# Fitting a Nanobody to a YcxB Family Protein

A polar protein surface poses a chemical problem: water already satisfies its charges and hydrogen-bonding groups, so a binder must compensate for the interactions it displaces. The site considered here, on a YcxB family protein from the Bacillus subtilis group, combines a helix bearing charged residues and threonines, a strand with a leucine between lysines, and neighboring loops. The binder is a nanobody of 114 residues. All structures and outcomes below are computed rather than measured, and may not reflect real binding.

Target sequence: MQIVYRKNERLKRKRTYTINPQGIQIKFKNSDTLFQWYKVTAVTEYKRLILMKTSSSQMILIPKRFFTFENELHSFRELVTTYGQAKKLKLQS

Starting nanobody: QVQLVESGGGLVQAEGSLRLSCLVSGDASNFYNIGWYRQAPGKQREFVARISSDGDIKYADSVRGRFTISKDNSKKTLYLQMGSLQPEDTAVYYCRLVLSDVYWGQGTQVTVSS

Residues are numbered sequentially along each chain, not by an antibody scheme. Mutations are always in the nanobody, and target residues are identified as such.

In the starting model, all three binding loops (CDRs) take part. In CDR1, Tyr32 and Asn33 meet target Thr81, and Tyr32 also reaches target Leu91. In CDR2, Arg50 forms a salt bridge with target Glu78. In CDR3, Arg96 hydrogen-bonds to the target backbone, while Val98 and Val102 rest against target Thr81 and Leu89, respectively. Framework residues, including Tyr37 and Phe47, extend the interface.

## 1. Tyrosine in place of Asp56, glycine in place of Ser100

With tyrosine in place of Asp56 in CDR2 and glycine in place of Ser100 in CDR3, the mutant's predicted affinity increases greatly over the starting design. Ser100 only grazes target Leu89 and Lys90, whereas Gly100 forms a main-chain hydrogen bond with that leucine. The pose shifts, and Val102 gains packing and a main-chain hydrogen bond with target Lys87, while CDR1 gives up some contacts with target Thr81 and Leu91.

Position 56 makes no lasting contact before or after. Glycine plausibly lets CDR3 lie along the target strand, although the two mutations' effects cannot be separated. Both are carried forward in what becomes the working design.

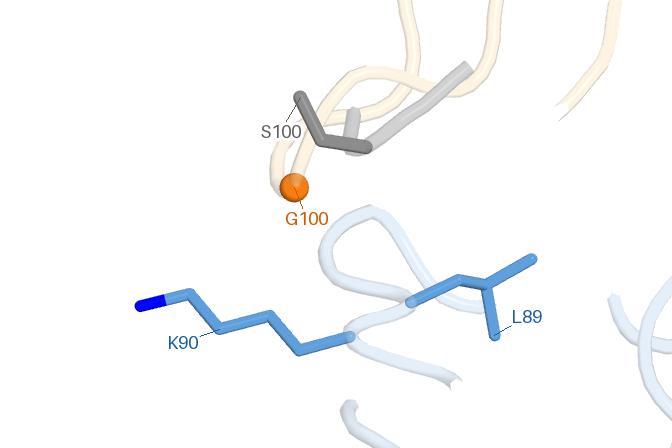
Glycine in place of Ser100 near target Leu89 and Lys90, with the old side chain gray, the new residue orange and target residues blue. Throughout, dashed lines are the polar contacts of just the one model drawn; some don't hold up in repeat predictions, and the text doesn't count them.

## 2. Methionine in place of Ile34

For the mutant with methionine in place of Ile34, computed affinity is far lower than for the working design. Neither residue at this CDR1 position holds a target contact. Elsewhere, Tyr32 loses target Leu91 and Gln92, while Phe47 gains packing against target Tyr83, and Arg50 and Lys58 against target Thr82. Ile34 may support CDR1 from within, so that replacing it displaces Tyr32. Isoleucine stays.

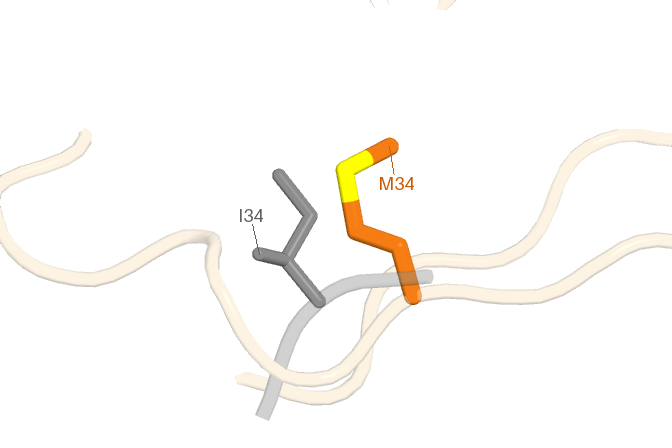
Methionine in place of Ile34, with no target residue near enough to draw.

## 3. Valine in place of Tyr32, arginine in place of Val102

Computationally, the nanobody with valine in place of Tyr32 and arginine in place of Val102 binds far less favorably than the working design. Tyr32 normally lies against target Leu91, Gln92 and Ser93, and Val102 against target Lys87 and Leu89. The mutant cannot be placed reliably, so its contacts are unknown. Losing the ring and adding positive charge near lysines are both plausible costs. Neither mutation is kept.

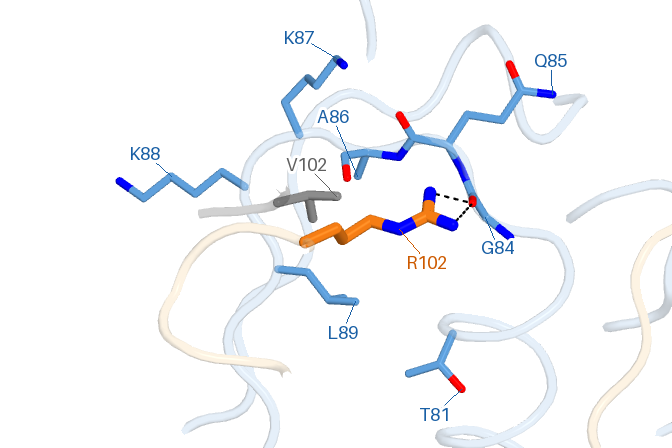
Arginine in place of Val102, with target Thr81 and Gly84 through Leu89.

## 4. Threonine in place of Ala28

Calculations indicate that threonine in place of Ala28 is roughly neutral toward complex formation. Neither side chain at this CDR1 position engages the target, so the added hydroxyl presumably has little to offer. The working design keeps alanine.

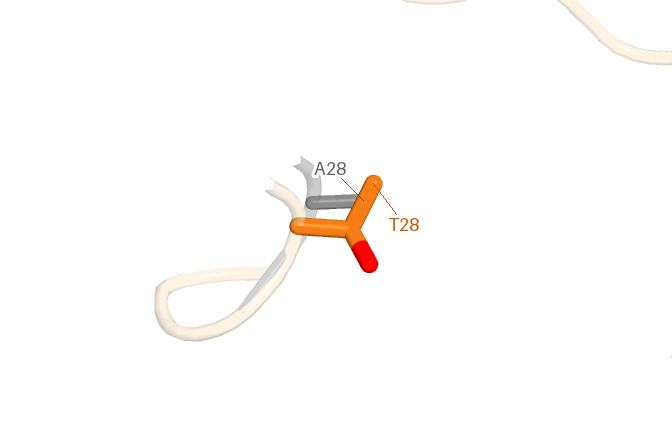
Threonine in place of Ala28, with no target residue within drawing range.

## 5. Phenylalanine in place of Val98, glutamine in place of Asp101

It seems from the model that phenylalanine in place of Val98, together with glutamine in place of Asp101, is highly unfavorable to binding. In the working design's CDR3, Val98 sits against target Leu89, and Asp101 only brushes target Lys87 and Lys88. No dependable arrangement emerges for the mutant. The ring may crowd the strand, but either mutation could contribute, and both are dropped.

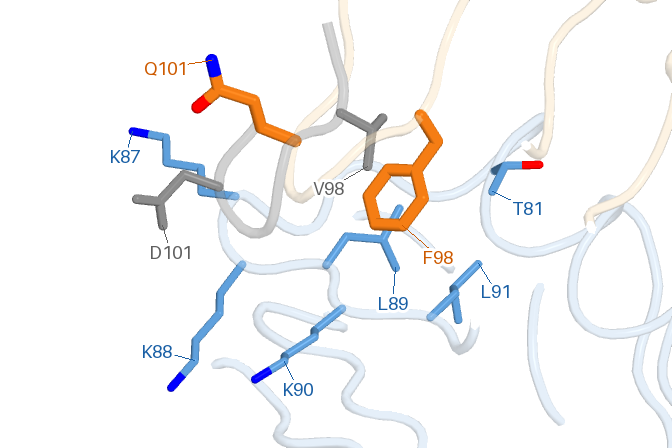
Phenylalanine in place of Val98 and glutamine in place of Asp101, with target Thr81 and Lys87 through Leu91.

## 6. Tryptophan in place of Val98

Introduced into the working design, tryptophan in place of Val98 produces a large predicted loss in binding. Valine makes a compact hydrophobic contact with target Leu89, while the mutant has no trustworthy pose. The bulky indole probably needs more room than this position offers. Valine is retained.

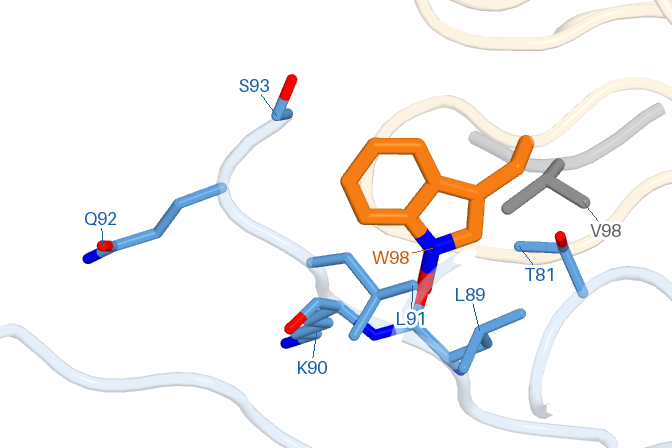
Tryptophan in place of Val98, with target Thr81 and Leu89 through Ser93.

## 7. Valine in place of Gly100, tyrosine in place of Val102

With valine in place of Gly100 and tyrosine in place of Val102, the mutant's modelled affinity decreases sharply. The original residues pair their backbones with target Leu89 and Lys87, respectively. Larger side chains may obstruct that close approach, though the mutant's position is too uncertain to show this. The working design is unchanged.

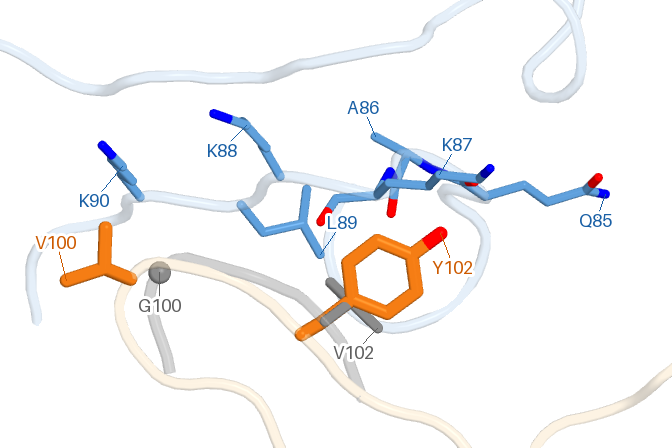
Valine in place of Gly100 and tyrosine in place of Val102, overlaid on the earlier pose beside target Gln85 through Lys90.

## 8. Asparagine in place of Tyr32

Relative to the working design, the mutant with asparagine in place of Tyr32 has lower predicted affinity. Tyrosine spans target Leu91 through Ser93 and hydrogen-bonds to the backbone of target Gln92. Asparagine, apparently too short, holds none of these contacts, and neighboring Asn33 loses its hydrogen bond to target Thr81. New packing on target Thr82 and Tyr83 does not appear to compensate. Tyrosine stays.

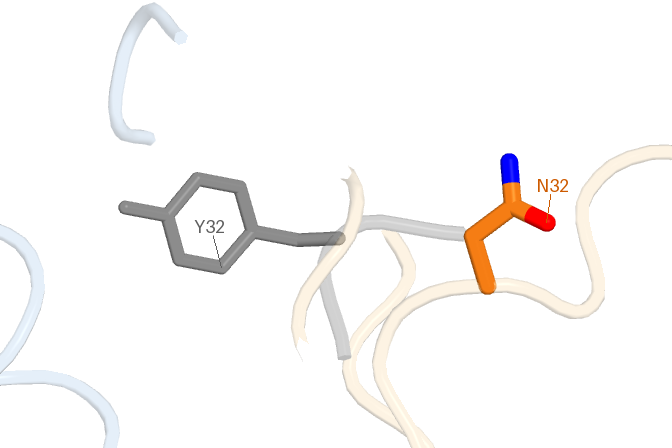
Asparagine in place of Tyr32, with the old binder overlaid on the new pose and no target residue close enough to draw.

## 9. Alanine in place of Asn33

Computationally, the nanobody carrying alanine in place of Asn33 binds more favorably than the working design. Asparagine hydrogen-bonds to target Thr81, which alanine scarcely reaches. Arg96 gains a hydrogen bond to the backbone of target Gly84, while Tyr32 loses its hold on target Gln92.

A hydrogen bond need not repay the cost of stripping water from an amide, and a smaller residue may also let its neighbors settle better. Ala33 joins the working design.

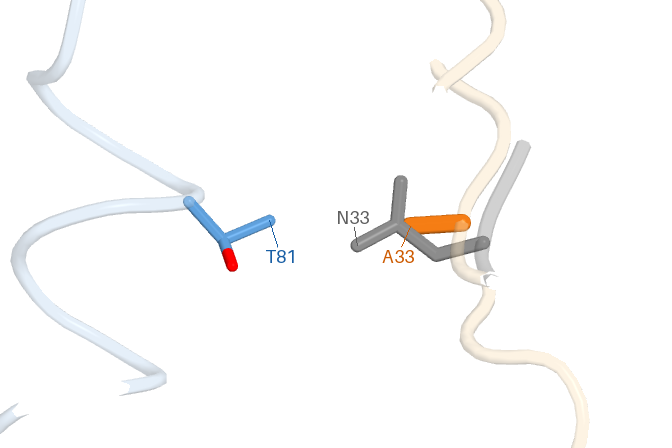
Alanine in place of Asn33, beside target Thr81.

## 10. Alanine in place of Lys58, leucine in place of Val98

Calculations indicate that alanine in place of Lys58, combined with leucine in place of Val98, disfavors complex formation. In CDR2, alanine loses the lysine's glancing contact with target Glu78 and Thr82. Leucine preserves packing against target Leu89, Tyr32 regains its hydrogen bond to target Gln92, and Tyr56 settles against target Glu78. These contacts do not readily explain the loss. Neither mutation is adopted.

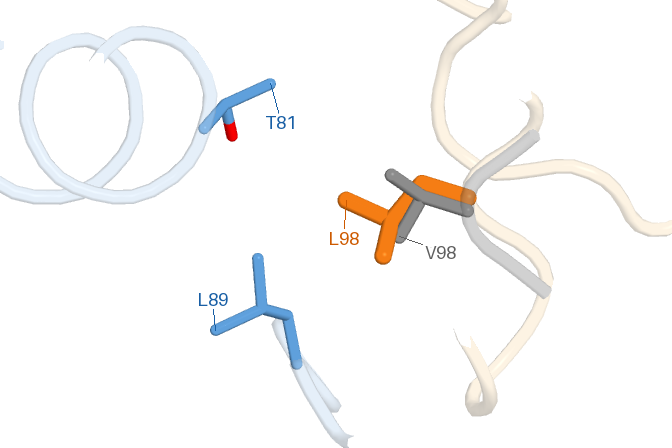
Leucine in place of Val98, with target Thr81 and Leu89.

## 11. Tyrosine in place of Asp101

Tyrosine in place of Asp101, when modelled in the working design, seems favorable to binding. Aspartate only skims target Lys87 and Lys88, forming no steady salt bridge despite its opposite charge. Tyrosine packs against target Lys88. A lysine carries a long hydrocarbon stem beneath its charge, and the aromatic ring probably exploits that surface. Tyr101 is carried forward.

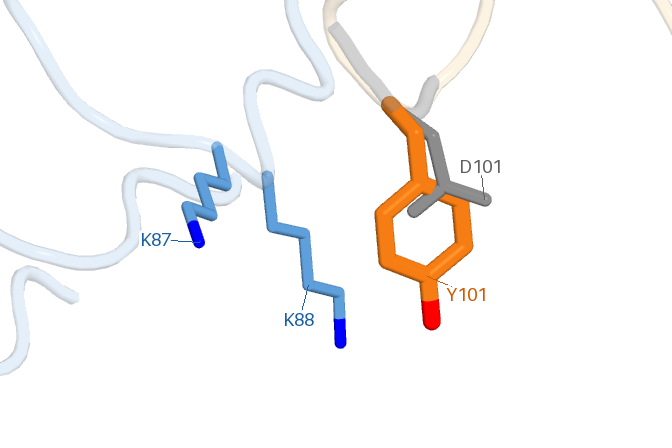
Tyrosine in place of Asp101, with target Lys87 and Lys88.

## 12. Threonine in place of Ala28

Introduced into the working design that now carries Ala33 and Tyr101, threonine in place of Ala28 produces essentially no net change in predicted binding. Position 28 again makes no lasting contact, and added packing between Arg50 and target Thr82 brings no evident benefit. Alanine remains.

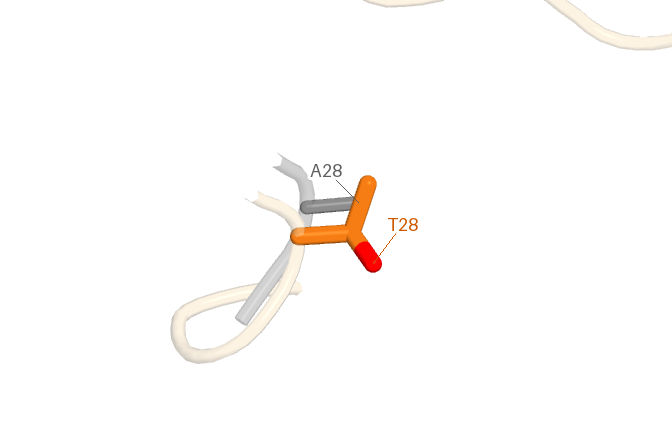
Threonine in place of Ala28, with no target residue close enough to appear.

## 13. Leucine in place of Ile34, aspartate in place of Tyr56

With leucine in place of Ile34 and aspartate in place of Tyr56, the mutant's expected affinity decreases greatly. Ile34 has no steady partner on the target, Tyr56 lightly touches target Glu78, and the mutant gives no reliable complex. Aspartate might repel that glutamate, or leucine might disturb the support of CDR1. Both mutations are set aside.

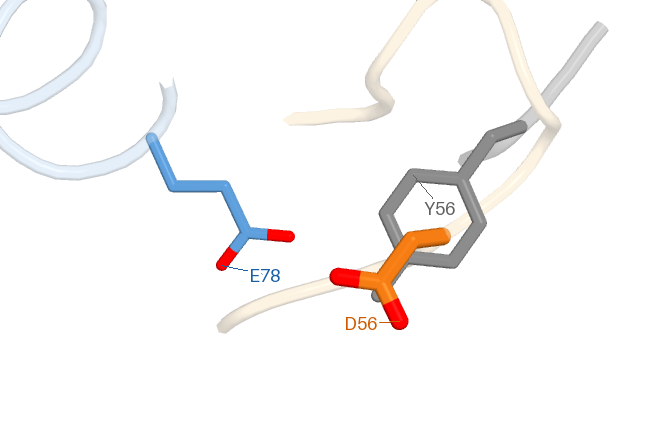
Aspartate in place of Tyr56, near target Glu78.

## 14. Histidine in place of Tyr32

The mutant with histidine in place of Tyr32 has far lower computed affinity than the working design. Tyrosine now rests on target Leu91 and Ser93. Histidine keeps the leucine contact, loses the serine, and adds packing and a hydrogen bond at target Thr81. Its smaller, more polar ring may cover the target's terminal loop less well. Tyrosine is retained.

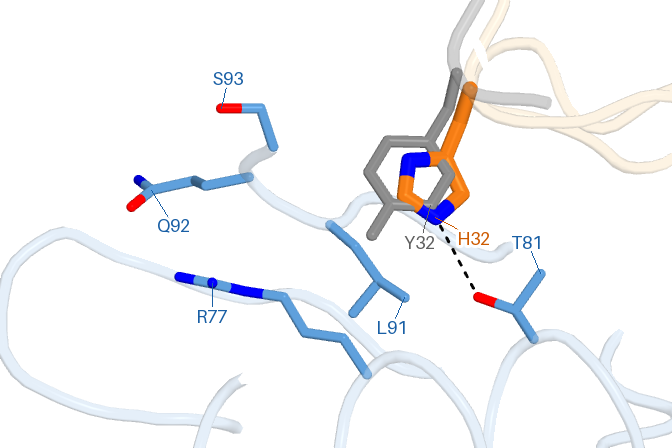
Histidine in place of Tyr32, with target Arg77, Thr81 and Leu91 through Ser93.

## 15. Phenylalanine in place of Tyr32, glutamate in place of Arg50

Computationally, the nanobody with phenylalanine in place of Tyr32 and glutamate in place of Arg50 binds far less favorably than the working design. Besides its salt bridge to target Glu78, Arg50 packs against target Thr81 and hydrogen-bonds to target Thr82. Charge reversal probably turns attraction into repulsion, but the mutant's pose is unresolved and Tyr32 loses its hydroxyl at the same time. Neither mutation is kept.

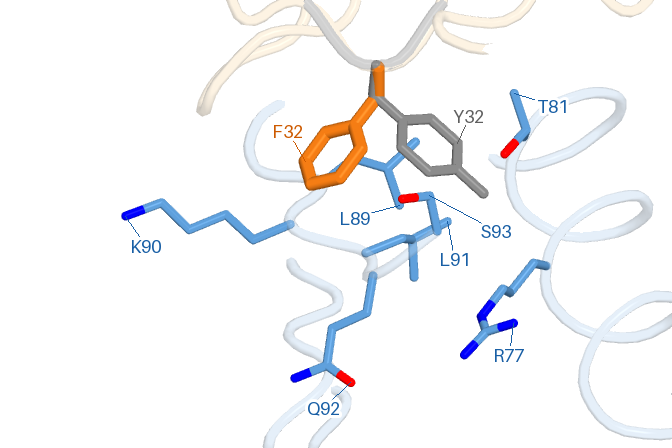
Phenylalanine in place of Tyr32, overlaid on the earlier pose with target Arg77, Thr81 and Leu89 through Ser93.

## 16. Phenylalanine in place of Tyr32, asparagine in place of Tyr56

Calculations indicate that phenylalanine in place of Tyr32, with asparagine in place of Tyr56, strongly disfavors complex formation. Phenylalanine retains target Leu91 and Ser93 and adds packing against target Arg77 and Thr81. Position 56 loses its faint contact with target Glu78, and Arg50 no longer rests on target Thr81. The hydroxyl at 32 or the ring at 56 may matter, but the contacts do not settle which. Both tyrosines stay.

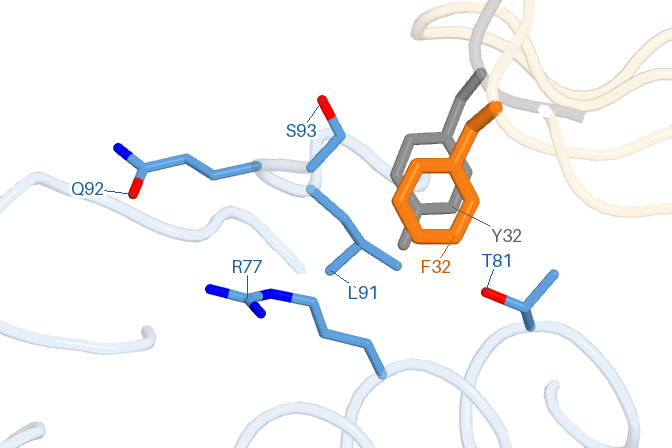
Phenylalanine in place of Tyr32, with target Arg77, Thr81 and Leu91 through Ser93.

## 17. Phenylalanine in place of Val98

It seems from the prediction that phenylalanine in place of Val98, this time alone, is highly unfavorable to binding. Valine's fit against target Leu89 gives way to a complex that cannot be modelled with confidence. Together with the tryptophan mutant, this suggests too little space for an aromatic ring. Valine remains.

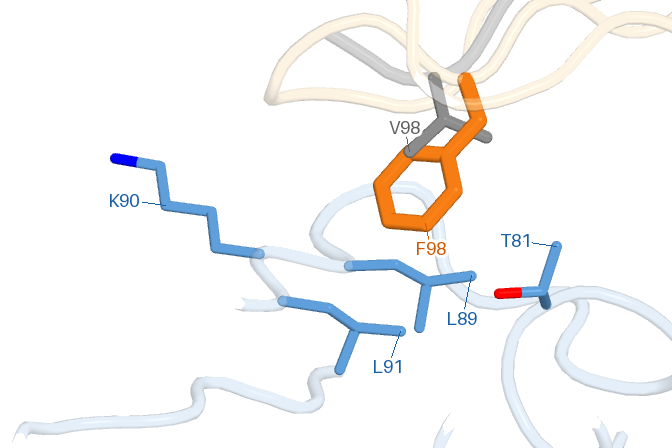
Phenylalanine in place of Val98, with target Thr81 and Leu89 through Leu91.

## 18. Alanine in place of Gly100

Introduced into the working design, alanine in place of Gly100 produces a large loss in predicted binding. The main-chain hydrogen bond with target Leu89 survives, and Tyr32 and Arg50 even gain packing against target Thr81 and Thr82, respectively. The contacts therefore do not account for the result. Glycine may permit a backbone conformation that even a methyl group strains, and it is kept.

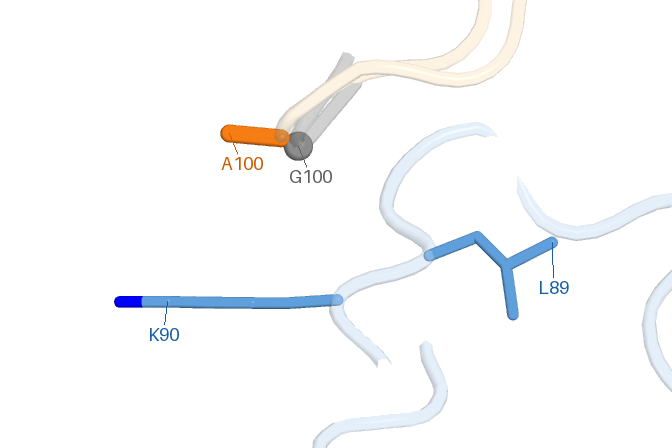
Alanine in place of Gly100, with target Leu89 and Lys90.

## 19. Arginine in place of Tyr32

With arginine in place of Tyr32, the mutant's predicted affinity decreases steeply. Arginine loses target Ser93 but packs against target Thr81 and Leu91 and hydrogen-bonds to the backbone of target Leu91 and Gln92. Lys58 and Tyr101 gain packing, while Tyr37 and Arg50 lose their contacts with target Thr81. Immobilizing and partly dehydrating a flexible, charged side chain may cost more than its hydrogen bonds return. The mutation is not adopted.

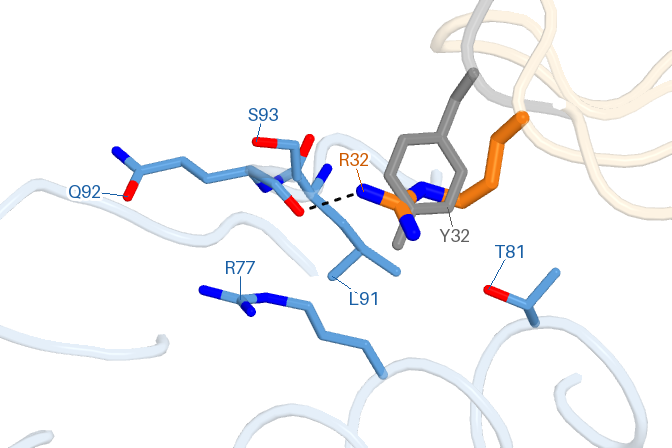
Arginine in place of Tyr32, with target Arg77, Thr81 and Leu91 through Ser93.

## The resulting design

The best design overall is mutant 11, which differs from the start by Ala33, Tyr56, Gly100 and Tyr101. It is predicted to bind far better than the starting nanobody, with moderate confidence in the modelled interface.

Final sequence: QVQLVESGGGLVQAEGSLRLSCLVSGDASNFYAIGWYRQAPGKQREFVARISSDGYIKYADSVRGRFTISKDNSKKTLYLQMGSLQPEDTAVYYCRLVLGYVYWGQGTQVTVSS

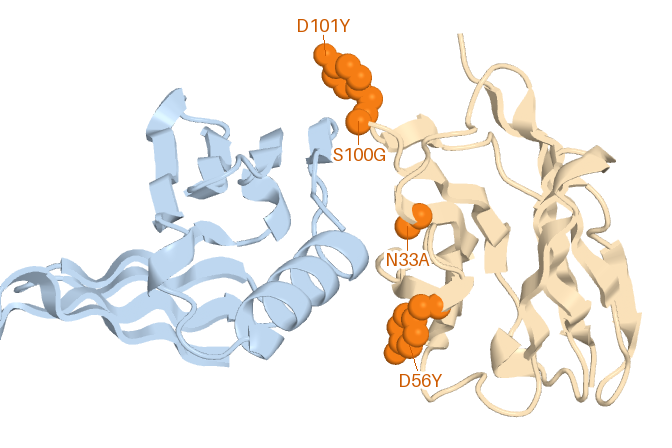
The whole final complex, with the target pale blue, the nanobody pale orange and side chains that differ from the start as orange spheres.

## What this target wants from a binder

Along the target strand, the predictions favor a closely fitting CDR3. Gly100 and Val102 pair their backbones with target Leu89 and Lys87, compact Val98 rests against target Leu89, and an aromatic ring at 101 suits target Lys88 better than aspartate does.

At the target helix, the modelled interface uses a positive Arg50 opposite target Glu78, hydrogen bonds from Tyr37 and Arg96 to the target backbone, and Phe47 against target Thr82. Of these nanobody positions, only 50 is varied, and never alone. In CDR1, the predictions favor alanine over asparagine at 33, isoleucine at 34 despite its lack of contacts, and tyrosine at 32 against target Leu91 and Ser93. Position 28 accepts alanine or threonine, and the separate value of Tyr56 is unresolved.

The predictions argue against aromatic bulk at 98, even a methyl side chain at 100, methionine at 34, and asparagine, histidine or arginine at 32. Less certainly, they also disfavor acidic residues facing target Glu78. At this site, they favor side chains of suitable size and shape over those that merely add hydrogen bonds.